Nanobody Swaps Against a Bacterial Nucleoside Diphosphate Kinase Regulator

The target is a nucleoside diphosphate kinase regulator from Bacteria, and the binder is a nanobody. Residues are numbered sequentially along each chain as shown.

Target sequence: MEAKNVYITKHDLERLKKLMNDHSWEIHGKDFSIHELTDEMNRALVVSPKEIPENVITMNSRVLLREVESGRETIFWLVFPDKVSAVKNPASILSPLGTAMIGHKTGDIFTWESPEGAKQMEVLDILYQPERVGNFGL

Starting binder, the first parent: QVQLQESGGGLVQAGGSLRLSCAASGSLSGLALIGWYRQAPGKQRELVAVILGRLIFYADSVKGRFTISRDNAKNTVYLQMDSLRPEDTAVYYCNAIRYDDVDGSYWGQGTQVTVSS

Backbone model:
Amino acid sequence: MEAKNVYITKHDLERLKKLMNDHSWEIHGKDFSIHELTDEMNRALVVSPKEIPENVITMNSRVLLREVESGRETIFWLVFPDKVSAVKNPASILSPLGTAMIGHKTGDIFTWESPEGAKQMEVLDILYQPERVGNFGL
Amino acid sequence: QVQLQESGGGLVQAGGSLRLSCAASGSLSGLALIGWYRQAPGKQRELVAVILGRLIFYADSVKGRFTISRDNAKNTVYLQMDSLRPEDTAVYYCNAIRYDDVDGSYWGQGTQVTVSS
């Protein structure tokens, strides 16, 4: 069986590219359009916001995660860095947890590198996904 | 407080290979080590390769020739550069950004890569 791919919307991918391109006043590099993205990301399935499954973690999703070893359950918001101070229990897309979360679906177990070492998390539920409610502009 | 140290640059003939390393040290809490950018003489700094967890991005000009990787235990990001061309000549910089502060960005001093024809 082929390894499972990570789903990401074209909109989220474009915003991530812009973030990495625009994060420093010292960067004058080329602006990347969505059309300049090549197939280097062969493990990611890039879909339109209207095509993303309802059970996939996207940017600005609220996600119920369970730490497998402890059983502790926490609701996280997967956000861009500028929203970290505006939400409860943020996971920045640039943080180890946020980068591990994106694209997983309900029922998945994934590993992330916490300060205390590798931890396994289960995606119990996606309480809010912007695309599920037709908010394609987030 | 945060220090990024690039290494592995040098002079190499076209068709050759180099491996760049960027080691991060100091206060690393809240910091994401992003990847590699380069600046050729007379040009603006441009993205070469970045790694964000499972997401990897390459500039079109280096696709298939360069490979970025990360060793979390060593807080180090690598750029394996194969099939080098004279147009790859540049100073290569690694970059880290704070994931909870939109204005927090850190750059290394850079390492020179020179590819002779």

The structures and the verdicts on binding below are all computed predictions of interface quality, and no experiment stands behind them.

1. The first candidate carries four swaps: R54V and L55Y in CDR2, N95L and S105H in CDR3. Compared with the parent, it is predicted to preserve affinity for the target. In the parent, binder R54 lies against target V6 and H104, and its side chain H-bonds to H104 and to the backbone of T99, A100 and I102. V54 keeps the V6 and H104 contacts but only one H-bond, backbone to backbone with I102. Y55 reaches well beyond L55's single neighbor, M41, touching V6, Y7, I8, I102 and G103 as well. L95 gives up N95's H-bond to H23 and rests on W25, which H105 also meets. The binder shifts, and A32 and L52 both leave L94. Perhaps the new aromatic contacts offset the lost polar ones. The parent stays.

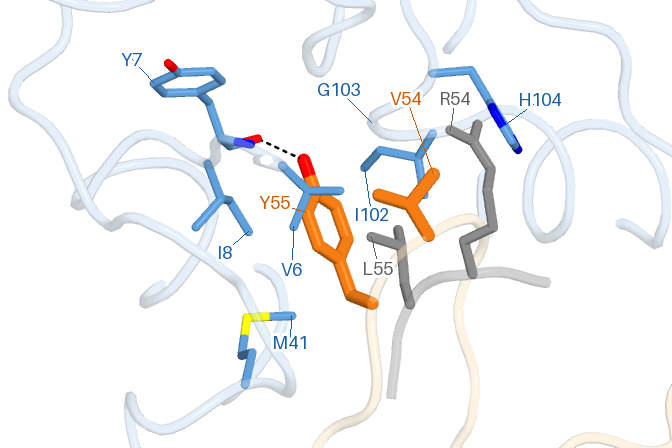
Close-up of R54V and L55Y near target V6, Y7, I8, M41 and I102, with the old binder laid onto the new pose; old side chains are gray, new ones orange and target residues blue. Only one of the repeated predictions is pictured each time, with dashes for its possible hydrogen bonds; some don't hold up in repeat predictions, and the text doesn't count them.

2. The next candidate works entirely in CDR2, with G53Q, R54Y, L55M and A59M. This form of the binder is predicted to grip the target less tightly. The model gives no dependable placement for the new side chains, so only the parent's contacts can be read. There, R54 holds the backbone of T99, A100 and I102, L55 sits on M41, G53 grazes T99, and A59 has no lasting contact. Uncharged Y54 may be a poor stand-in for R54's set of H-bonds, though V54 lost most of them without a predicted penalty when Y55 came along. The parent stays.

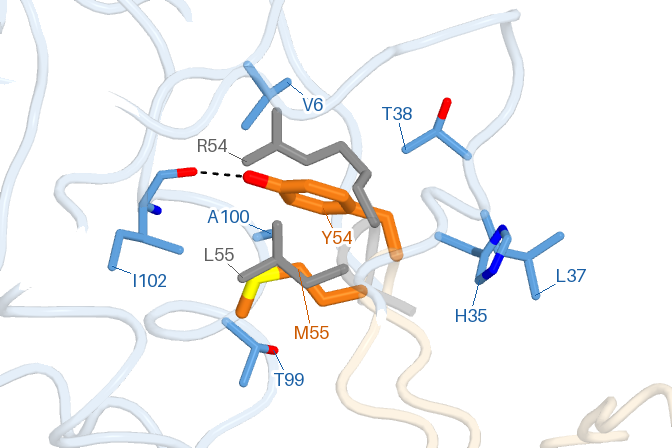
Close-up of R54Y and L55M, with target V6, L37, T99, A100 and I102 among the residues drawn.

3. Two swaps come next: A32R in CDR1 and I97P in CDR3. All told, this variant is predicted to bind the target far more weakly. In the parent, A32 is a small nonpolar residue against target L94, and I97 covers both L94 and H23. The candidate's own contacts cannot be read with confidence. A plausible inference is that a charged R32 suits oily L94 badly, but I97P changes a neighboring contact at the same time, so the blame cannot be divided. The parent stays.

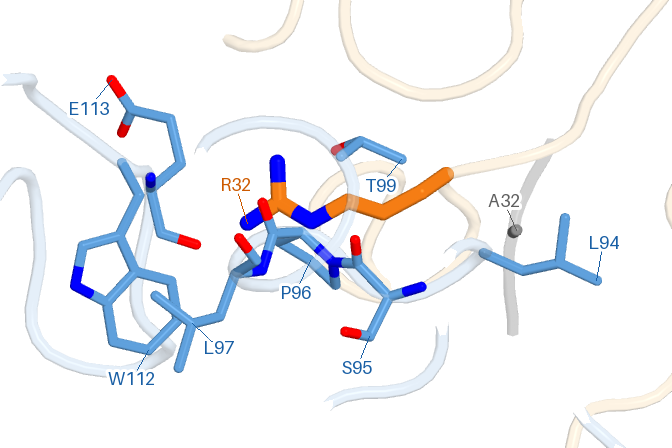
Close-up of A32R near target L94, S95, P96 and T99, with the variant laid onto the earlier design's pose.

4. This candidate combines G53L and L55R in CDR2 with N95S and V102F in CDR3. As far as binding the target goes, the set is predicted to be strongly detrimental. The parent's L55 touches M41, N95 H-bonds to H23, V102 rests on P81, and G53 only brushes T99. No reliable picture of the replacements emerges. R55 would put a charge where the parent has an oily contact with M41, which may be part of the trouble; the other three swaps could contribute too. The parent stays.

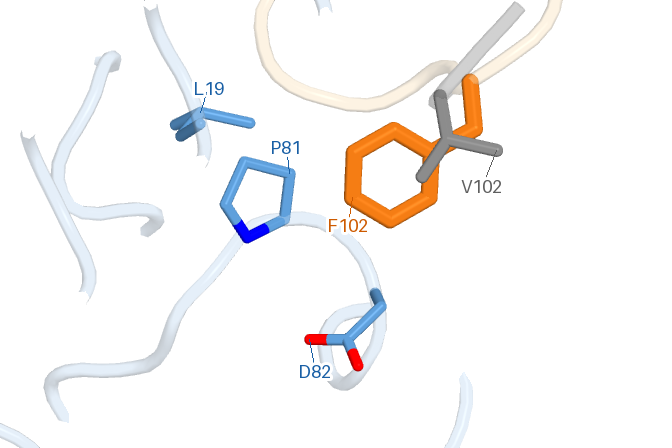
Close-up of V102F, with target L19, P81 and D82 drawn.

5. Here both swaps are in CDR3: Y99L and S105A. Scored against the target, the candidate shows a large predicted loss in affinity. In the parent, the side chain of Y99 lies across L94, S95 and P96, while its backbone H-bonds to S92. S105 makes only a light contact with H23. Where the new residues settle is uncertain. Leucine is oily but has no aromatic ring, so it may cover that L94-to-P96 patch less well. S105A was made alongside, and its share is unknown. The parent stays.

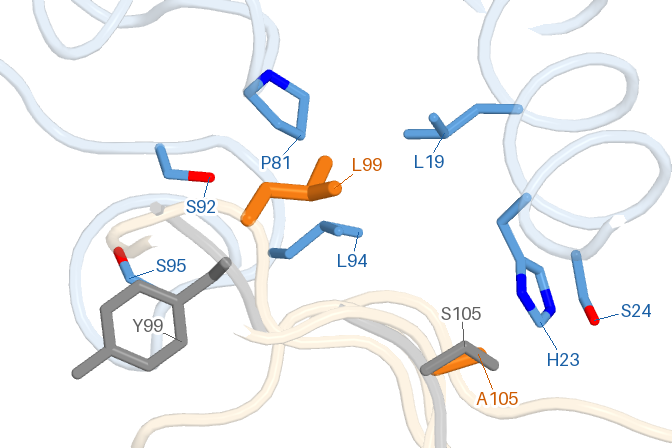
Close-up of Y99L and S105A near target H23, S92, L94 and S95, with the variant laid onto the earlier design's pose.

6. Next come G30S in CDR1 and R98L, V102P and D103E in CDR3. Compared with the parent, this candidate is predicted to reduce affinity for the target. The pose is readable this time, and it has moved. S30 grazes F32, L98 trades a light touch on L94 for one on I27, and P102 loses V102's contact with P81. E103, like D103 before it, meets nothing. I51 and I56 gain L37, but L55 leaves M41, I97 leaves L94, and Y99 loses its backbone H-bond to S92. The lost contacts probably outweigh the gains. The parent stays.

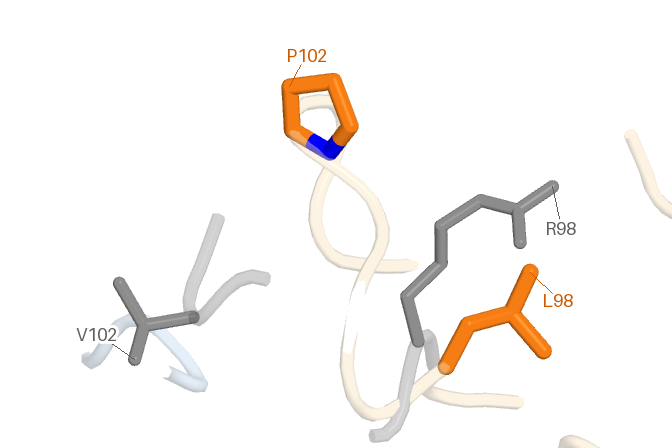
Close-up of V102P and R98L, with the old binder laid onto the new pose; no target residue is close enough to be drawn.

7. Two CDR2 swaps follow: L52I and Y58V. This form of the binder is predicted to grip the target much less tightly. The parent's L52 sits on L94 and T99, and Y58 lies against E40. Neither new side chain can be placed with confidence. V58 is smaller than tyrosine and has no hydroxyl, but I52 is as oily as leucine and differs only in shape. The known contacts do not explain why the predicted drop is so large. The parent stays.

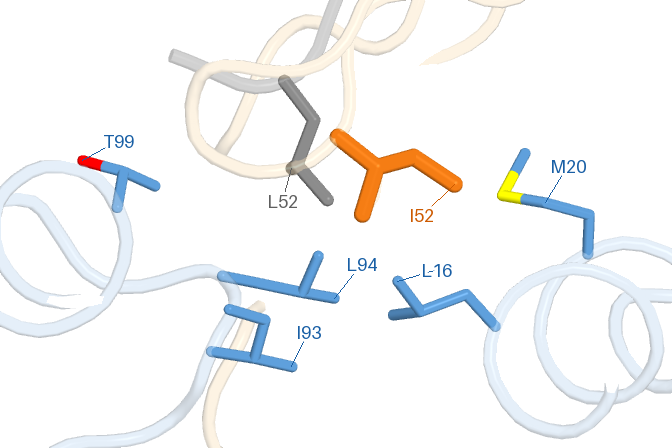
Close-up of L52I, with target L16, M20, I93, L94 and T99 drawn.

8. All four swaps now fall in CDR3: I97A, D100N, V102E and D103G. All told, the variant is predicted to bind the target far more weakly. In the parent, I97 contacts H23 and L94, D100 sits beside V84, V102 rests on P81, and D103 touches nothing steadily. The candidate's contacts are unresolved. The likeliest reading is a loss of oily surface, since A97 is much smaller than isoleucine and E102 is charged. No single swap can be held responsible. The parent stays.

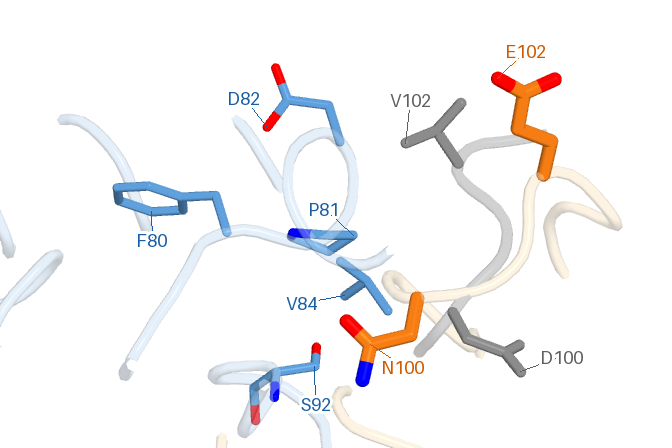
Close-up of V102E and D100N near target P81, D82, V84 and S92, with the variant laid onto the earlier design's pose.

9. This candidate pairs R54F in CDR2 with N95H in CDR3. As far as binding the target goes, the pair is predicted to be strongly detrimental. Both parent residues make polar contacts: R54 with H104 and the backbone of T99, A100 and I102, and N95 with H23. The new pose is too uncertain to read. Phenylalanine's side chain cannot form R54's H-bonds, which may matter here, although H95 changes a second polar contact at once. The parent stays.

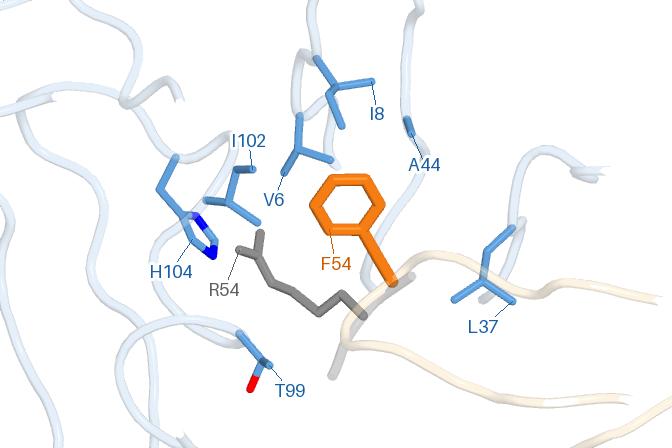
Close-up of R54F, with target V6, I8, T99, I102 and H104 among the residues drawn.

10. Four swaps span all three loops: A32H in CDR1, R54Y and F57V in CDR2, and Y99I in CDR3. Scored against the target, this is a large predicted loss in affinity. Every one of these positions is in contact in the parent: A32 with L94, R54 with the T99-to-I102 stretch, F57 with L13, K17, M20 and M41, and Y99 with L94, S95 and P96. The replacements have no trustworthy placement. Two aromatic side chains give way to smaller aliphatic ones, so lost coverage is a reasonable inference, but not one that can be pinned to a position. The parent stays.

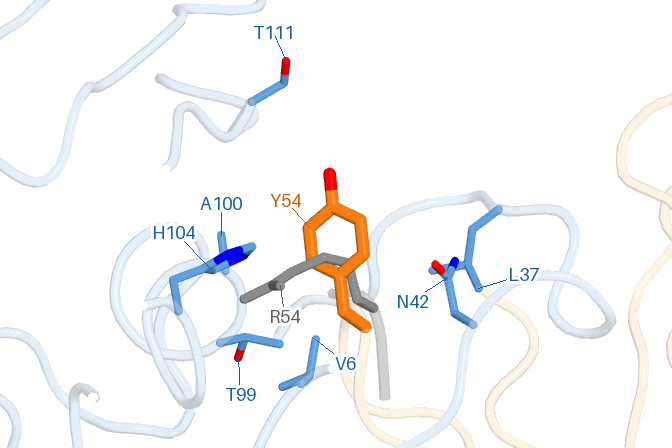
Close-up of R54Y, with target V6, T99, A100 and H104 among the residues drawn.

11. Two CDR2 swaps are tried together: R54Q and F57Y. Compared with the parent, the candidate is predicted to reduce affinity for the target by a wide margin. Q54 can still form H-bonds but lacks arginine's positive charge. Y57 keeps the ring of F57 and adds a hydroxyl in a neighborhood that includes oily L13, M20 and M41. Either change might hurt, but the new contacts are unclear and the two swaps are not separated. The parent stays.

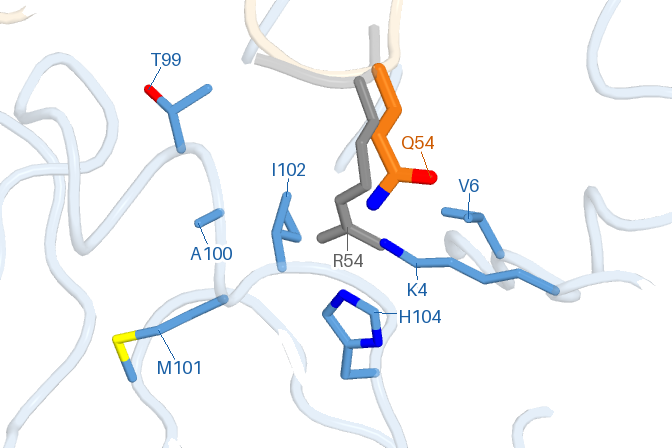
Close-up of R54Q, with target V6, T99, A100, I102 and H104 among the residues drawn.

12. The next candidate carries Y58K in CDR2 and N95T in CDR3. This form of the binder is predicted to grip the target less tightly. K58 looks attractive by itself: it stays against E40, adds a salt bridge to it, and pairs backbone to backbone with T38. T95, however, loses N95's H-bond to H23. The pose also shifts, so that V50 leaves M20, F57 leaves L13, and Y37 exchanges its H-bond to M20's backbone for one to S24. The new salt bridge apparently does not repay those losses. The parent stays.

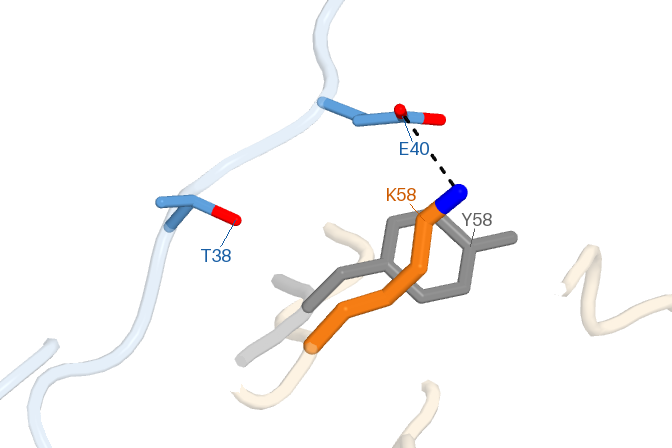
Close-up of Y58K, with target T38 and E40 drawn.

13. This candidate has S29F and L33P in CDR1, with L55F and I56K in CDR2. All told, the variant is predicted to bind the target more strongly. S29 and L33 had no steady contact, whereas F29 meets P96, E113, S114 and P115, and P33 meets M20, H23 and L94. F55 leaves M41 for I8, T99 and I102. K56 merely grazes T38, as I56 did M41. The shifted pose costs A32's contact with L94, Y37's H-bond to M20 and N95's to H23. Wider nonpolar contact may explain the gain, with credit shared among the swaps. All four are carried forward in the new parent.

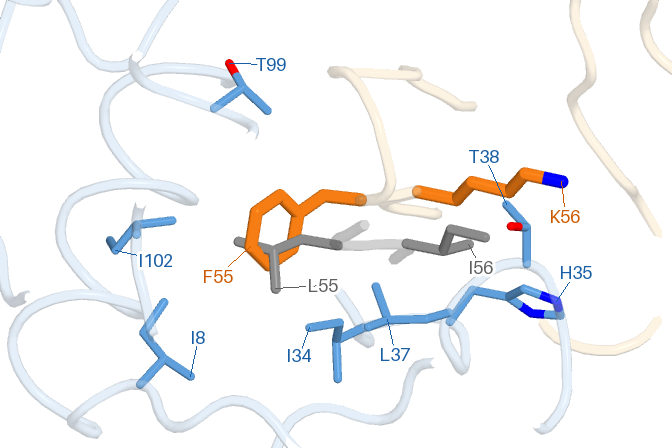
Close-up of L55F and I56K, with target I8, L37, T38, T99 and I102 among the residues drawn.

14. From the new parent come P33L in CDR1, K56P in CDR2, and I97V and Y99F in CDR3. As far as binding the target goes, this set is predicted to be strongly detrimental. P33 was touching M20, H23 and L94, I97 was on H23, and Y99 covered L94, S95 and P96; K56 had only a faint contact with T38. The new arrangement is unresolved. V97 is shorter than isoleucine, and F99 keeps the ring but drops the hydroxyl. The contacts do not show which change matters most. The parent from paragraph 13 stays.

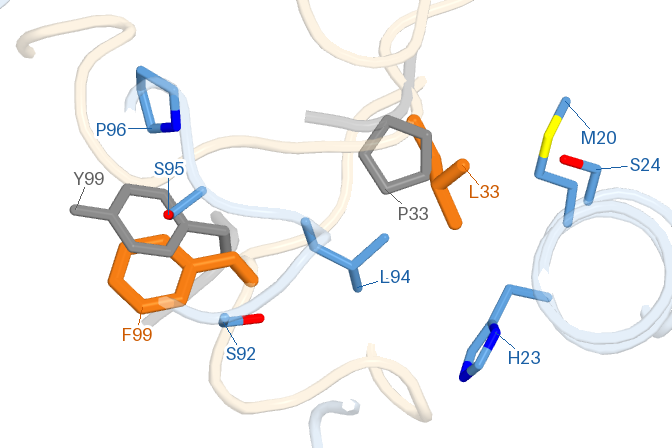
Close-up of Y99F and P33L, with target M20, H23, L94, S95 and P96 among the residues drawn.

15. Four more swaps are made in that parent: P33H in CDR1, and V50I, L52N and Y58K in CDR2. Scored against the target, the candidate shows a large predicted loss in affinity. P33, V50 and L52 all touch M20 in the parent, and P33 and L52 also reach L94. Y58 has no steady contact in this pose. The replacements cannot be placed reliably. Polar N52 seems poorly suited to oily M20 and L94, though H33 alters the same area. The parent stays.

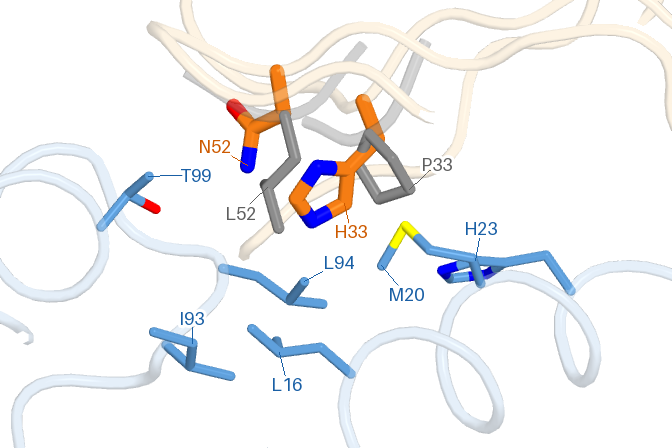
Close-up of P33H and L52N near target M20, H23, L94 and T99, with the variant laid onto the earlier design's pose.

16. The last candidate has R54K in CDR2 and G104R in CDR3. Compared with the parent, it is predicted to enhance affinity for the target. K54 keeps the side-chain H-bonds to the backbone of T99, A100 and I102, as its retained positive charge and length would allow. R104 touches nothing steadily, just like G104. Elsewhere, R45 gains F32 while P33 releases H23. These small changes do not really explain the improvement. Both swaps are carried forward.

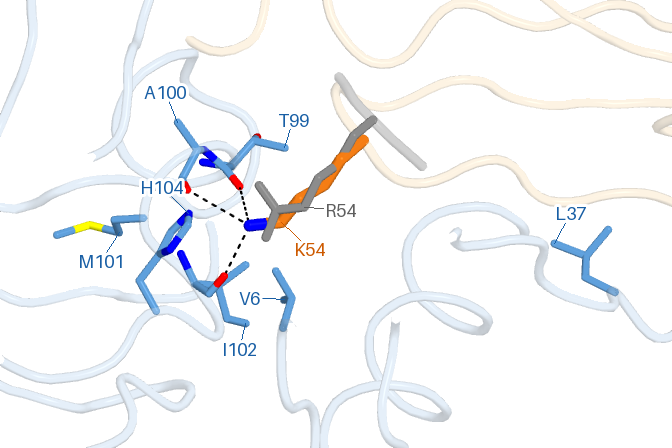
Close-up of R54K, with target V6, T99, A100, I102 and H104 among the residues drawn.

That candidate is the overall best, and its predicted binding is far stronger than the starting binder's. It differs from the start by S29F, L33P, R54K, L55F, I56K and G104R.

Final binder: QVQLQESGGGLVQAGGSLRLSCAASGSLFGLAPIGWYRQAPGKQRELVAVILGKFKFYADSVKGRFTISRDNAKNTVYLQMDSLRPEDTAVYYCNAIRYDDVDRSYWGQGTQVTVSS

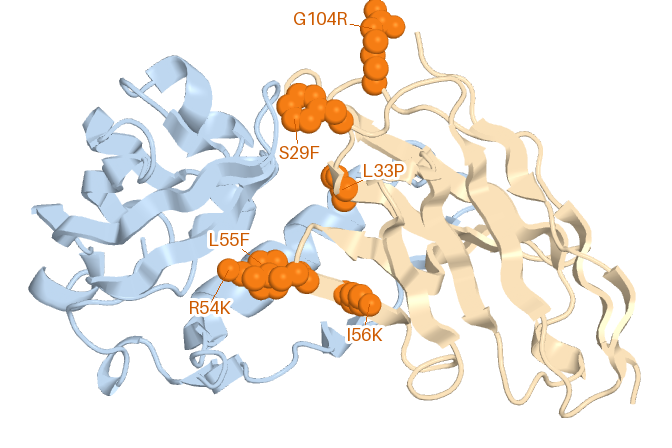
The whole final complex, with the target pale blue, the binder pale orange, and the side chains that differ from the start shown as orange spheres.

What does this target want from a binder? The predictions favor a broad nonpolar surface with a few well-placed polar contacts. In the final model, F55 covers I8, L16, M41, T99 and I102, while F57 covers L13, K17, M20 and L37. Large aromatic residues suit position 55: F arrived with a gain and Y with a tie, while M and R appeared only in losing sets. At 57, keep F; V and Y both came with losses, though never alone.

Position 54 favors a long, positively charged side chain that can H-bond to the backbone of T99, A100 and I102. K and R both do this. F, Q and Y fell in losing sets, and V held level only alongside other swaps.

Around M20 and L94, keep L52 and P33, and avoid polar replacements. In CDR3, keep Y99 against L94, S95 and P96, and I97 against H23 and W25; every replacement tried at either position came with a predicted loss. F29, beside S114 and P115, is a promising addition. N95's H-bond to H23 looks dispensable, since the first improved design lost it.

Finally, be wary of adding charge for its own sake. K58 formed a salt bridge with E40 and its candidate still lost ground, while binder D60 sits close to the like-charged E36, a spot worth re-examining. Most swaps were tested in groups, so these are leanings to test one at a time, not settled rules.